Researcher: What surface does this nanobody cover on its target, a ribonuclease H family protein from Enterococcus faecium?

The target sequence is MIVWLCTDASFREKSHVCGIGCQVLVGGKQYQWSTYEKDVYTSQQAETLALYYGIKRVMNEFGAKDTVLVIKSDNNSLVWRINELIDDVDLPLTNLEQRIILMMRKFKMCGLAWHARENNRCADNLARQGIQKYFKDQNKKRA

The starting nanobody is EVQLVESGGGLVQAGGSLRLSCVASGIDIKNDAMAWYRQPPGNERDWVATIAEDEGNYADSVKGRFTVSRDNAKNTLYLQMNSLEPEDTATYYCWDFRLRIWGQGTLVTVSS

Co-folded model of the target and the binder:
């Protein structure tokens, strides 16, 4: 089966948090996921976490073995970096990047490409919802 | 030698149609995800459409007007472009997700 995945992150530098948004299309149905992650210090780390989360959710929901996964991101640096790592097994990589590459290799076919942010609005909105959830949770903890 | 070669571009009036072809040689593309990108004059390359498992996915700007397809027997990727607008003027490139290679491009000019 074919799974279309879009990911995005919303990074908050002062709070060291990112929101994560994932939009998935499978067989004419749409799936949407939103969350947040703490201890995030760069925009690139945030986008890498969104990619990790999206792939992991697809793997858990649909399996990898018979799945063709096509991933799009509006972050050129992320797309270039992950594709470089796929091509060169000797390049040094982070633990998070290694997990992404290992998951991508489990799919029947997995590809990652860039698209313009105008085509990524749903994932962007979901990432912003993740940030809103983080701040709502922080307000509750004050009590 | 692995190559992707686009063809079928040309000059067309607004509202017209064109079909682009991308012929692959030196590889078999039947199991690959493939995409079309375009580069308008003076602008960056932008995503148009992707095909995988004979299912297409489209940029919002072309949805309903463009159709991506392929013929595995001919090792060829197609882009059918209908209801063309001047904003569709660009060099169109095909892209293979597995090999991460570009074709040389084919120019489409849409006149008002």
């Amino acid at each position: 089966m074919i799974v279309w995945l879009c990911t995005d992150a919303s990074f908050r530098e002062k709070s060291h948090v990112c929101g994560i948004g994932c939009q998935v299309l499978v067989g004419g149905k749409q799936y949407q996921w939103s969350t947040y992650e703490k201890d995030v210090y760069t925009s690139q780390q945030a986008e890498t976490l969104a990619l990790y989360y999206g792939i992991k959710r697809v793997m858990n929901e649909f399996g990898a073995k018979d799945t063709v996964l096509v991933i799009k991101s509006d972050n050129n640096s992320l797309v270039w970096r992950i594709n470089e790592l796929i091509d060169d097994v000797d390049l040094p990589l982070t633990n998070l990047e290694q997990r992404i590459i290992l998951m991508m290799r489990k799919f029947k076919m997995c590809g990652l490409a860039w698209h313009a942010r105008e085509n990524n609005r749903c994932a962007d909105n979901l990432a912003r919802q993740g940030i809103q959830k983080y701040f709502k949770d922080q307000n509750k903890k004050r009590a | 030698e692995v190559q992707l070669v686009e063809s079928g571009g040309g000059l067309v009036q607004a509202g017209g149609s064109l079909r682009l072809s991308c012929v692959a040689s030196g590889i078999d593309i039947k199991n690959d995800a493939m995409a079309w990108y375009r580069q308008p004059p003076g602008n960056e390359r932008d995503w148009v459409a992707t095909i995988a498992e004979d299912e297409g996915n489209y940029a919002d700007s072309v949805k309903g007007r463009f159709t991506v397809s392929r013929d595995n027997a001919k090792n060829t990727l197609y882009l059918q472009m209908n209801s063309l607008e001047p904003e569709d003027t660009a060099t169109y490139y095909c892209w293979d997700f597995r090999l991460r290679i570009w074709g040389q491009g084919t120019l489409v000019t849409v006149s008002s």

Modeller: It covers a largely hydrophobic group of strands, including target I2, W4, V68, V70 and M109 to W114, and reaches helical N83, D87 and N119. Numbering is sequential along each chain, not by an antibody scheme. Every structure and binding effect here is computed, not measured.

Researcher: Each variant modifies the best design so far, the reference, and all mutations are in the nanobody. Is complex formation favoured or disfavoured by E55D, A59L, F97R and R100Y?

Modeller: Strongly disfavoured, the prediction says, with no reliable pose. In the reference, F97 in CDR3 lies against target V70, M109 and G111 to A113. Arginine would put charge on that nonpolar patch, though any of these mutations could be responsible.

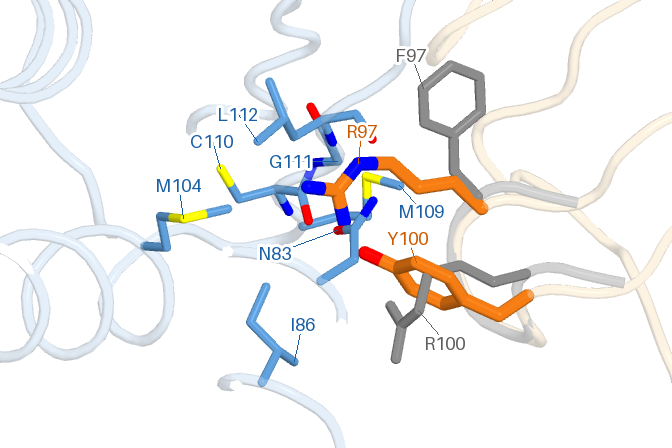
F97R and R100Y overlaid on the reference pose near target N83, M109 and L112, with old side chains gray, new ones orange and target residues blue. Throughout, dashed lines are the polar contacts of just the one model drawn; the description keeps to bonds found in a majority of the models.

Researcher: Are N31S, E53S, G56L and A59G together neutral for binding?

Modeller: No, they are predicted to be very detrimental, leaving the pose uncertain. E53 in CDR2 rests on target I2 and V68, which serine may be too short to cover. The other positions only graze the target, but could affect loop shape.

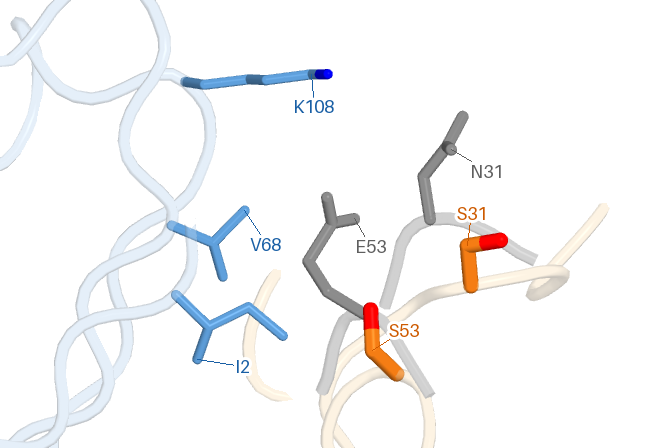
E53S and N31S with target I2, V68 and K108.

Researcher: Is binding lower or higher after N57Q?

Modeller: Neither; predicted binding is essentially the same. The longer amide in CDR2 keeps contact with target W4 but loses the hydrogen bond to target K72, apparently at little cost. The starting design remains the reference.

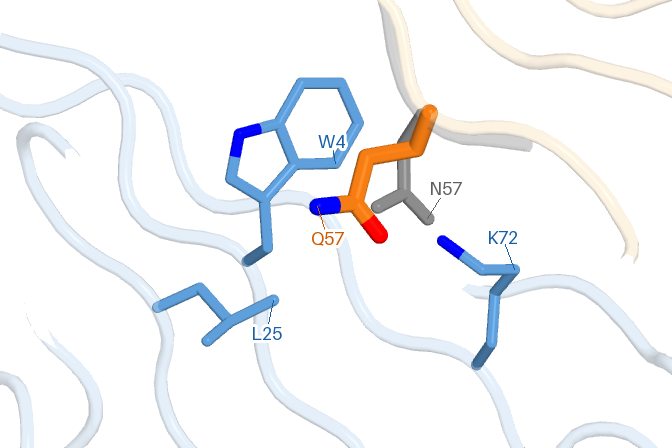
N57Q with target W4, L25 and K72.

Researcher: What verdict would you give T50I, E53S, F97Y and R100L?

Modeller: Unfavourable; predicted binding falls sharply, and no dependable pose emerges. The set shortens residue 53, adds a hydroxyl at the nonpolar contact of F97 and removes R100's salt bridge to target D87. Their effects cannot be separated.

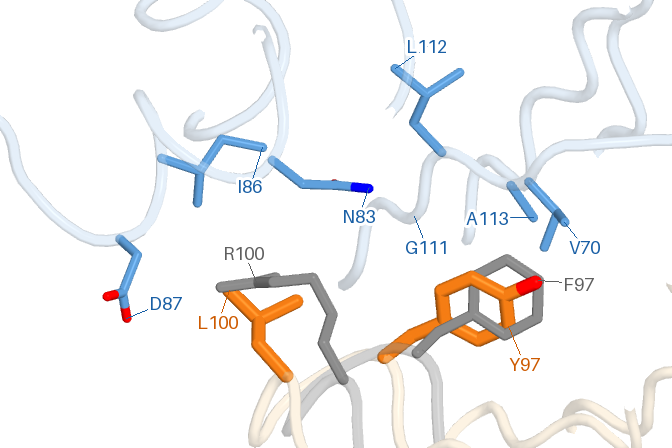
F97Y and R100L with target V70, N83, D87 and L112.

Researcher: Comment on whether G56R, A59V, F97T and R100P favour or disfavour binding.

Modeller: They heavily disfavour it in the prediction, which cannot place the nanobody with confidence. Threonine offers the target strands far less surface than F97 does, and proline could distort CDR3 where R100 meets the target helix.

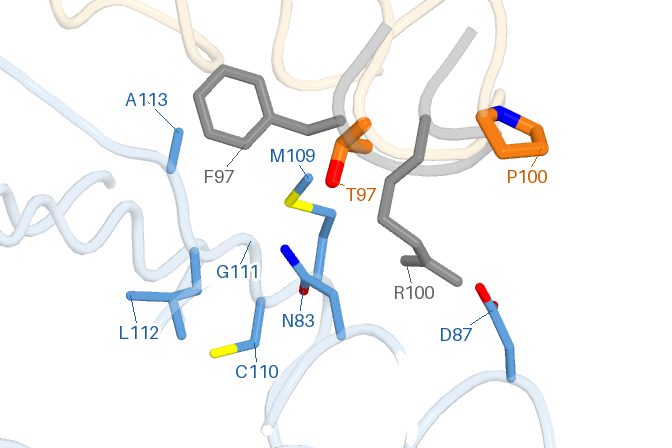
F97T and R100P overlaid on the reference pose near target N83, D87 and L112.

Researcher: Is the complex favoured or disfavoured by E53Y, E55L, N57M and R100K?

Modeller: Strongly disfavoured, with no trustworthy pose predicted. Nanobody E55 and N57 hydrogen-bond to target W4 and K72, respectively. Leucine and methionine side chains cannot replace those bonds, which may contribute.

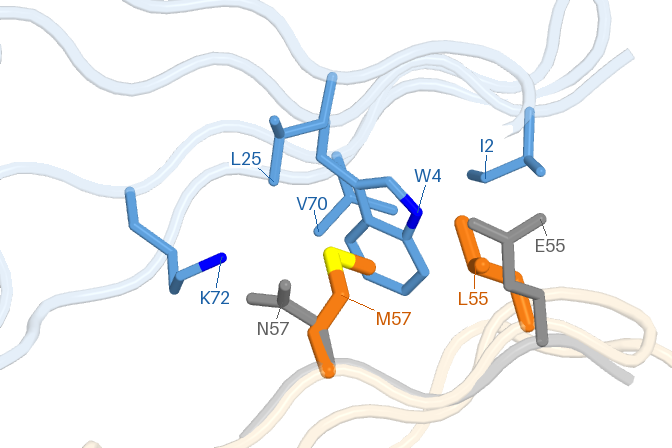
N57M and E55L overlaid on the reference pose near target I2, W4 and K72.

Researcher: Is the combination of A33I, G56A, N57Q and R100L neutral?

Modeller: No, it is predicted to be beneficial, and becomes the reference. In CDR1, A33 touches only target M109, whereas isoleucine also reaches V68, V70 and C110. Filling that hydrophobic patch is a plausible cause, though it is not isolated.

Nanobody A56 still grazes target W4, and Q57 does bond to K72 here. L100 keeps target N83 but gives up I86 and the D87 salt bridge. Elsewhere, nanobody E53 gains a salt bridge to target K108, while A52 loses target I2 and F97 loses V70 and M109.

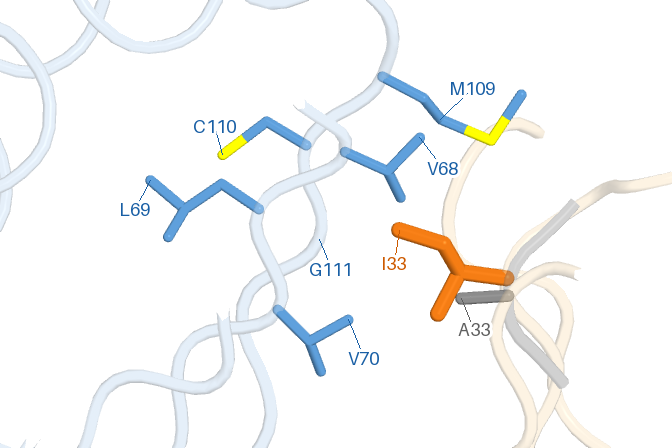
A33I with target V68, V70, M109 and C110.

Researcher: Is binding lower or higher after T50I alone?

Modeller: Higher, as modelled, so it is carried forward. Threonine at this CDR2 position touches only target W4; isoleucine adds V70 and K72. Replacing a hydroxyl with hydrocarbon probably suits these strands. Nanobody D46 also gains contact with target W114, although W47 and D60 let go of target N119 and E55 packs less against W4. Evidently, a mutation from a poorly scoring set can help in another context.

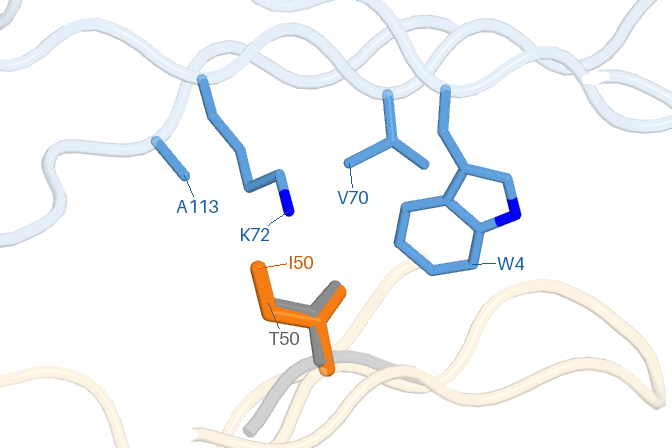
T50I with target W4, V70 and K72.

Researcher: Your verdict on I50A, D54Y, E55G and F97P?

Modeller: Very unfavourable; predicted binding drops and the pose is unresolved. Alanine removes most of the side chain covering target W4 and V70, glycine removes E55's bond to W4, and proline replaces the ring lying on target G111 to A113. Any could matter.

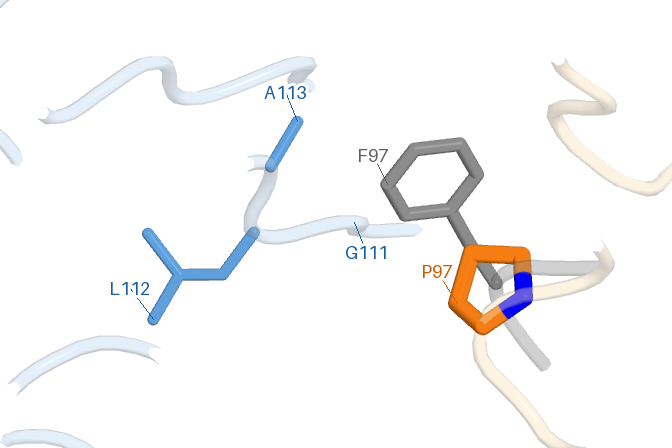
F97P overlaid on the reference pose near target G111, L112 and A113.

Researcher: Comment on how I33V, I50V, A52F and E55L affect binding.

Modeller: They greatly disfavour predicted binding, with no credible placement. Both valines shorten side chains that reach target V70, phenylalanine may crowd target W4, and leucine cannot hydrogen-bond to it. Staying hydrophobic does not seem to be enough.

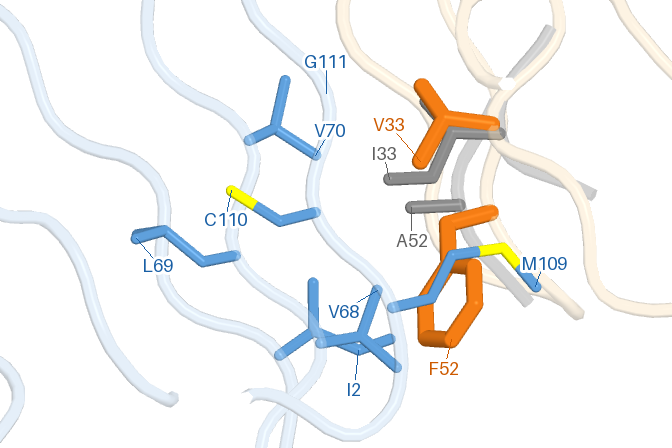
I33V and A52F overlaid on the reference pose near target I2, V68, V70 and M109.

Researcher: Is complex formation favoured or disfavoured by N31D?

Modeller: Neither; it is predicted to be about unchanged, and the reference stays. Either side chain at this CDR1 position only brushes target M109, so the added charge probably has little to act on.

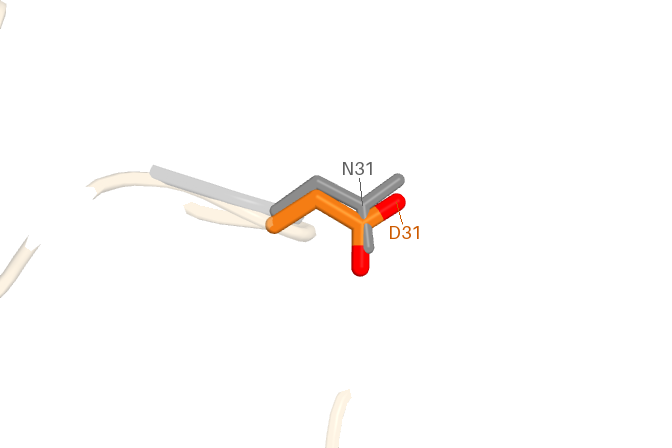
N31D, with no target residue close enough to be drawn.

Researcher: Are N31S, E53D, A56G and L100W neutral as a set?

Modeller: No, the computed effect is severely detrimental, without a reliable pose. Aspartate shortens E53's reach toward target I2, V68 and K108, while tryptophan may be too bulky where L100 meets target N83 and D87. Neither explanation is isolated.

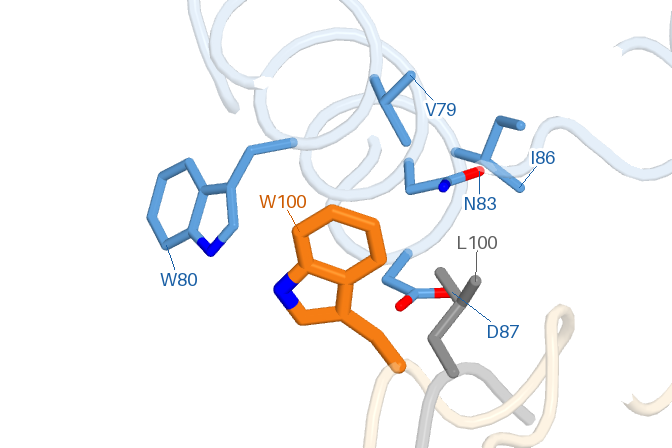
L100W with target W80, N83, I86 and D87.

Researcher: Is binding lower or higher after N31D, I33W, I50L and F97L?

Modeller: Much lower in the prediction, and the pose is uncertain. N31D alone changes little, so suspicion falls on the hydrophobic contacts. Tryptophan may overfill the space by target V68 and M109, and the leucines may fit the strands less well than I50 and F97.

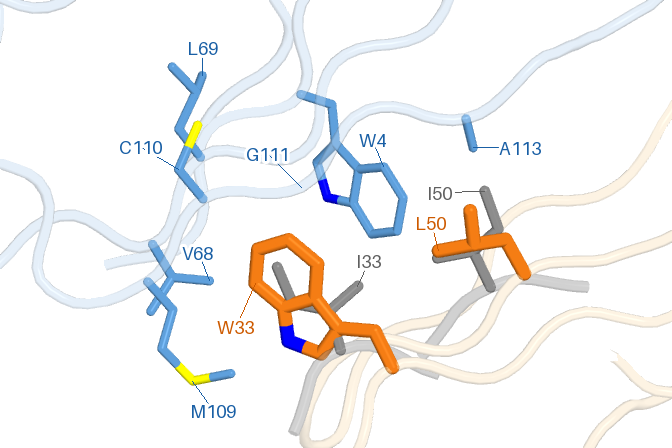
I33W and I50L with target W4, V68, M109 and A113.

Researcher: What verdict does Q57L get?

Modeller: Unfavourable; predicted binding goes down. Leucine keeps contact with target W4 but loses the bond to K72. N57Q also loses that bond in the starting design, without penalty, so the bond alone is an incomplete explanation. A polar amide may simply suit the lysine's surroundings better.

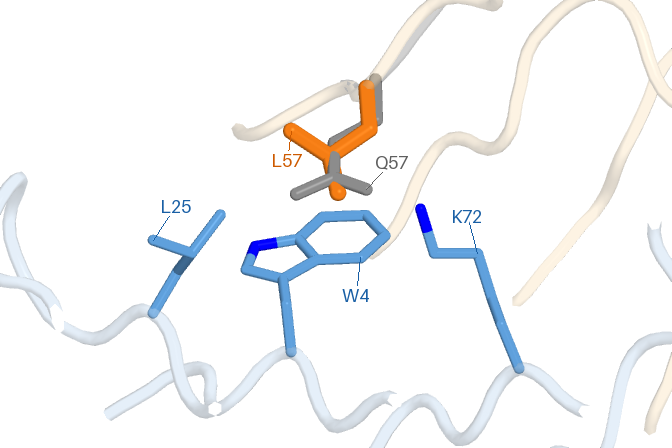
Q57L with target W4, L25 and K72.

Researcher: Comment on whether D28T, N31D, E53Q and W95V favour or disfavour binding.

Modeller: They favour predicted binding, and this variant becomes the reference. Nanobody positions 28 and 95 make no lasting target contact before or after, and 31 stays marginal. Q53 keeps target I2 but loses V68 and the K108 salt bridge.

Nanobody W47 and D60 regain target N119, and E55 packs against W4 again, while D46 loses target W114 and F97 loses G111. These shifts do not clearly explain the gain, and no single mutation can be credited.

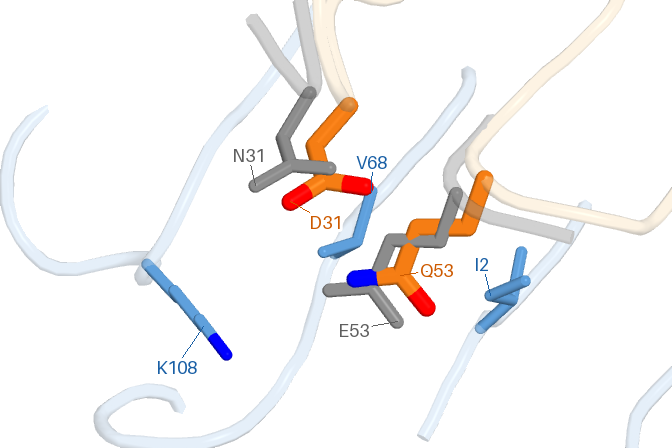
E53Q and N31D with target I2, V68 and K108.

Researcher: Is the complex favoured or disfavoured by E55D, A56R, R98E and L100V?

Modeller: Strongly disfavoured, with no dependable pose computed. The shorter D55 may not reach target W4, arginine adds bulk beside that ring, and valine may fall short of target N83. R98E also reverses a CDR3 charge near target M109.

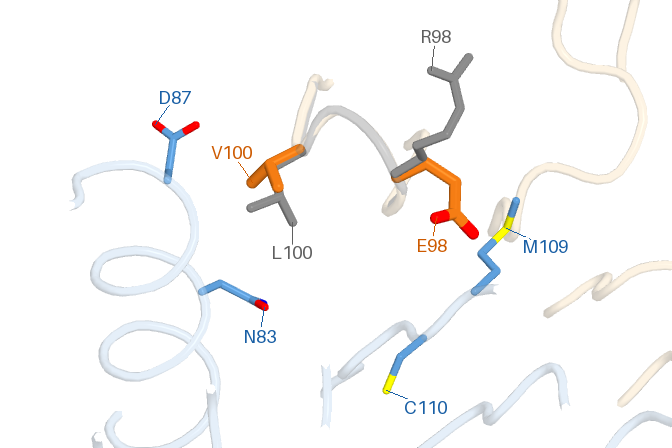
L100V and R98E overlaid on the reference pose near target N83, D87 and M109.

Researcher: Is R98H a neutral change?

Modeller: No, it is predicted to be very detrimental. Arginine and histidine both only skim target M109, so the contacts do not explain it. Arginine might support the shape of CDR3.

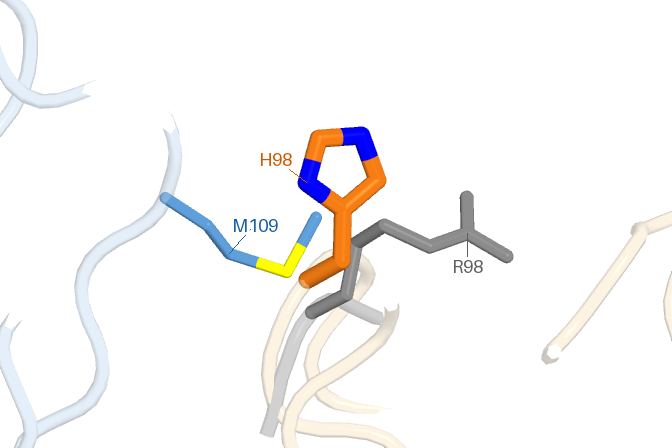
R98H with target M109.

Researcher: Is binding lower or higher after D31N, D32P, F97Y and R98K?

Modeller: Far lower, as predicted, with no settled pose. Proline may distort CDR1, and tyrosine adds a hydroxyl near target L112 and A113. Lysine preserves R98's charge but not its shape. The blame cannot be assigned.

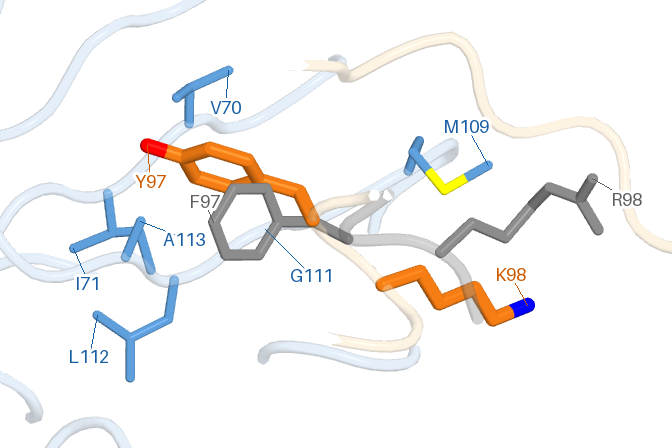
F97Y and R98K with target V70, M109, L112 and A113.

Researcher: Which design is best overall?

Modeller: The one carrying D28T, N31D, A33I, T50I, E53Q, G56A, N57Q, W95V and R100L. It is predicted to bind far better than the start, with a confidently modelled interface.

Its sequence is EVQLVESGGGLVQAGGSLRLSCVASGITIKDDIMAWYRQPPGNERDWVAIIAQDEAQYADSVKGRFTVSRDNAKNTLYLQMNSLEPEDTATYYCVDFRLLIWGQGTLVTVSS

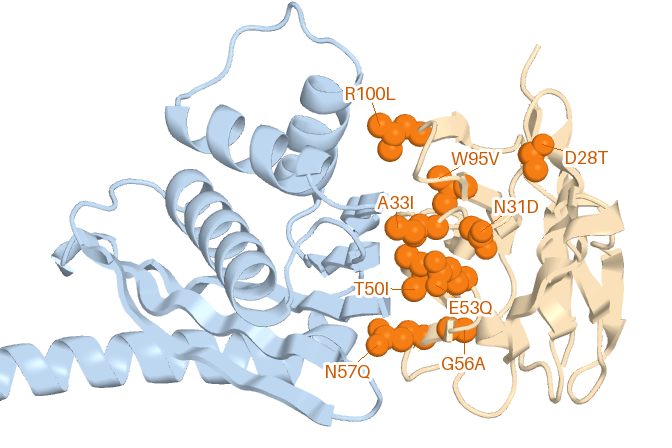
The final complex, with the target pale blue, the nanobody pale orange and side chains differing from the start as orange spheres.

Researcher: What does this target want from a binder?

Modeller: The predictions favour fitted hydrophobic side chains over its strands: nanobody I33 on target V68, V70, M109 and C110, I50 on W4 and V70, and F97 on L112 and A113. Of these, only I50 is supported by a single mutation.

Around them, they favour polar partners, with nanobody E55 bonding to target W4 and Q57 to K72. Small A52 sits against target W4, Q53 against I2 and L100 against N83. Framework Y37 and W47 engage target W114 and H115, and the backbone of D60 bonds to N119. The salt bridges to target D87 and K108 appear dispensable.

The predictions argue against leucine at 57 and histidine at 98, where arginine is worth keeping despite its slight contact. Replacing E55 or F97, or resizing I33 or I50, also looks risky, although that evidence comes only from combined mutations.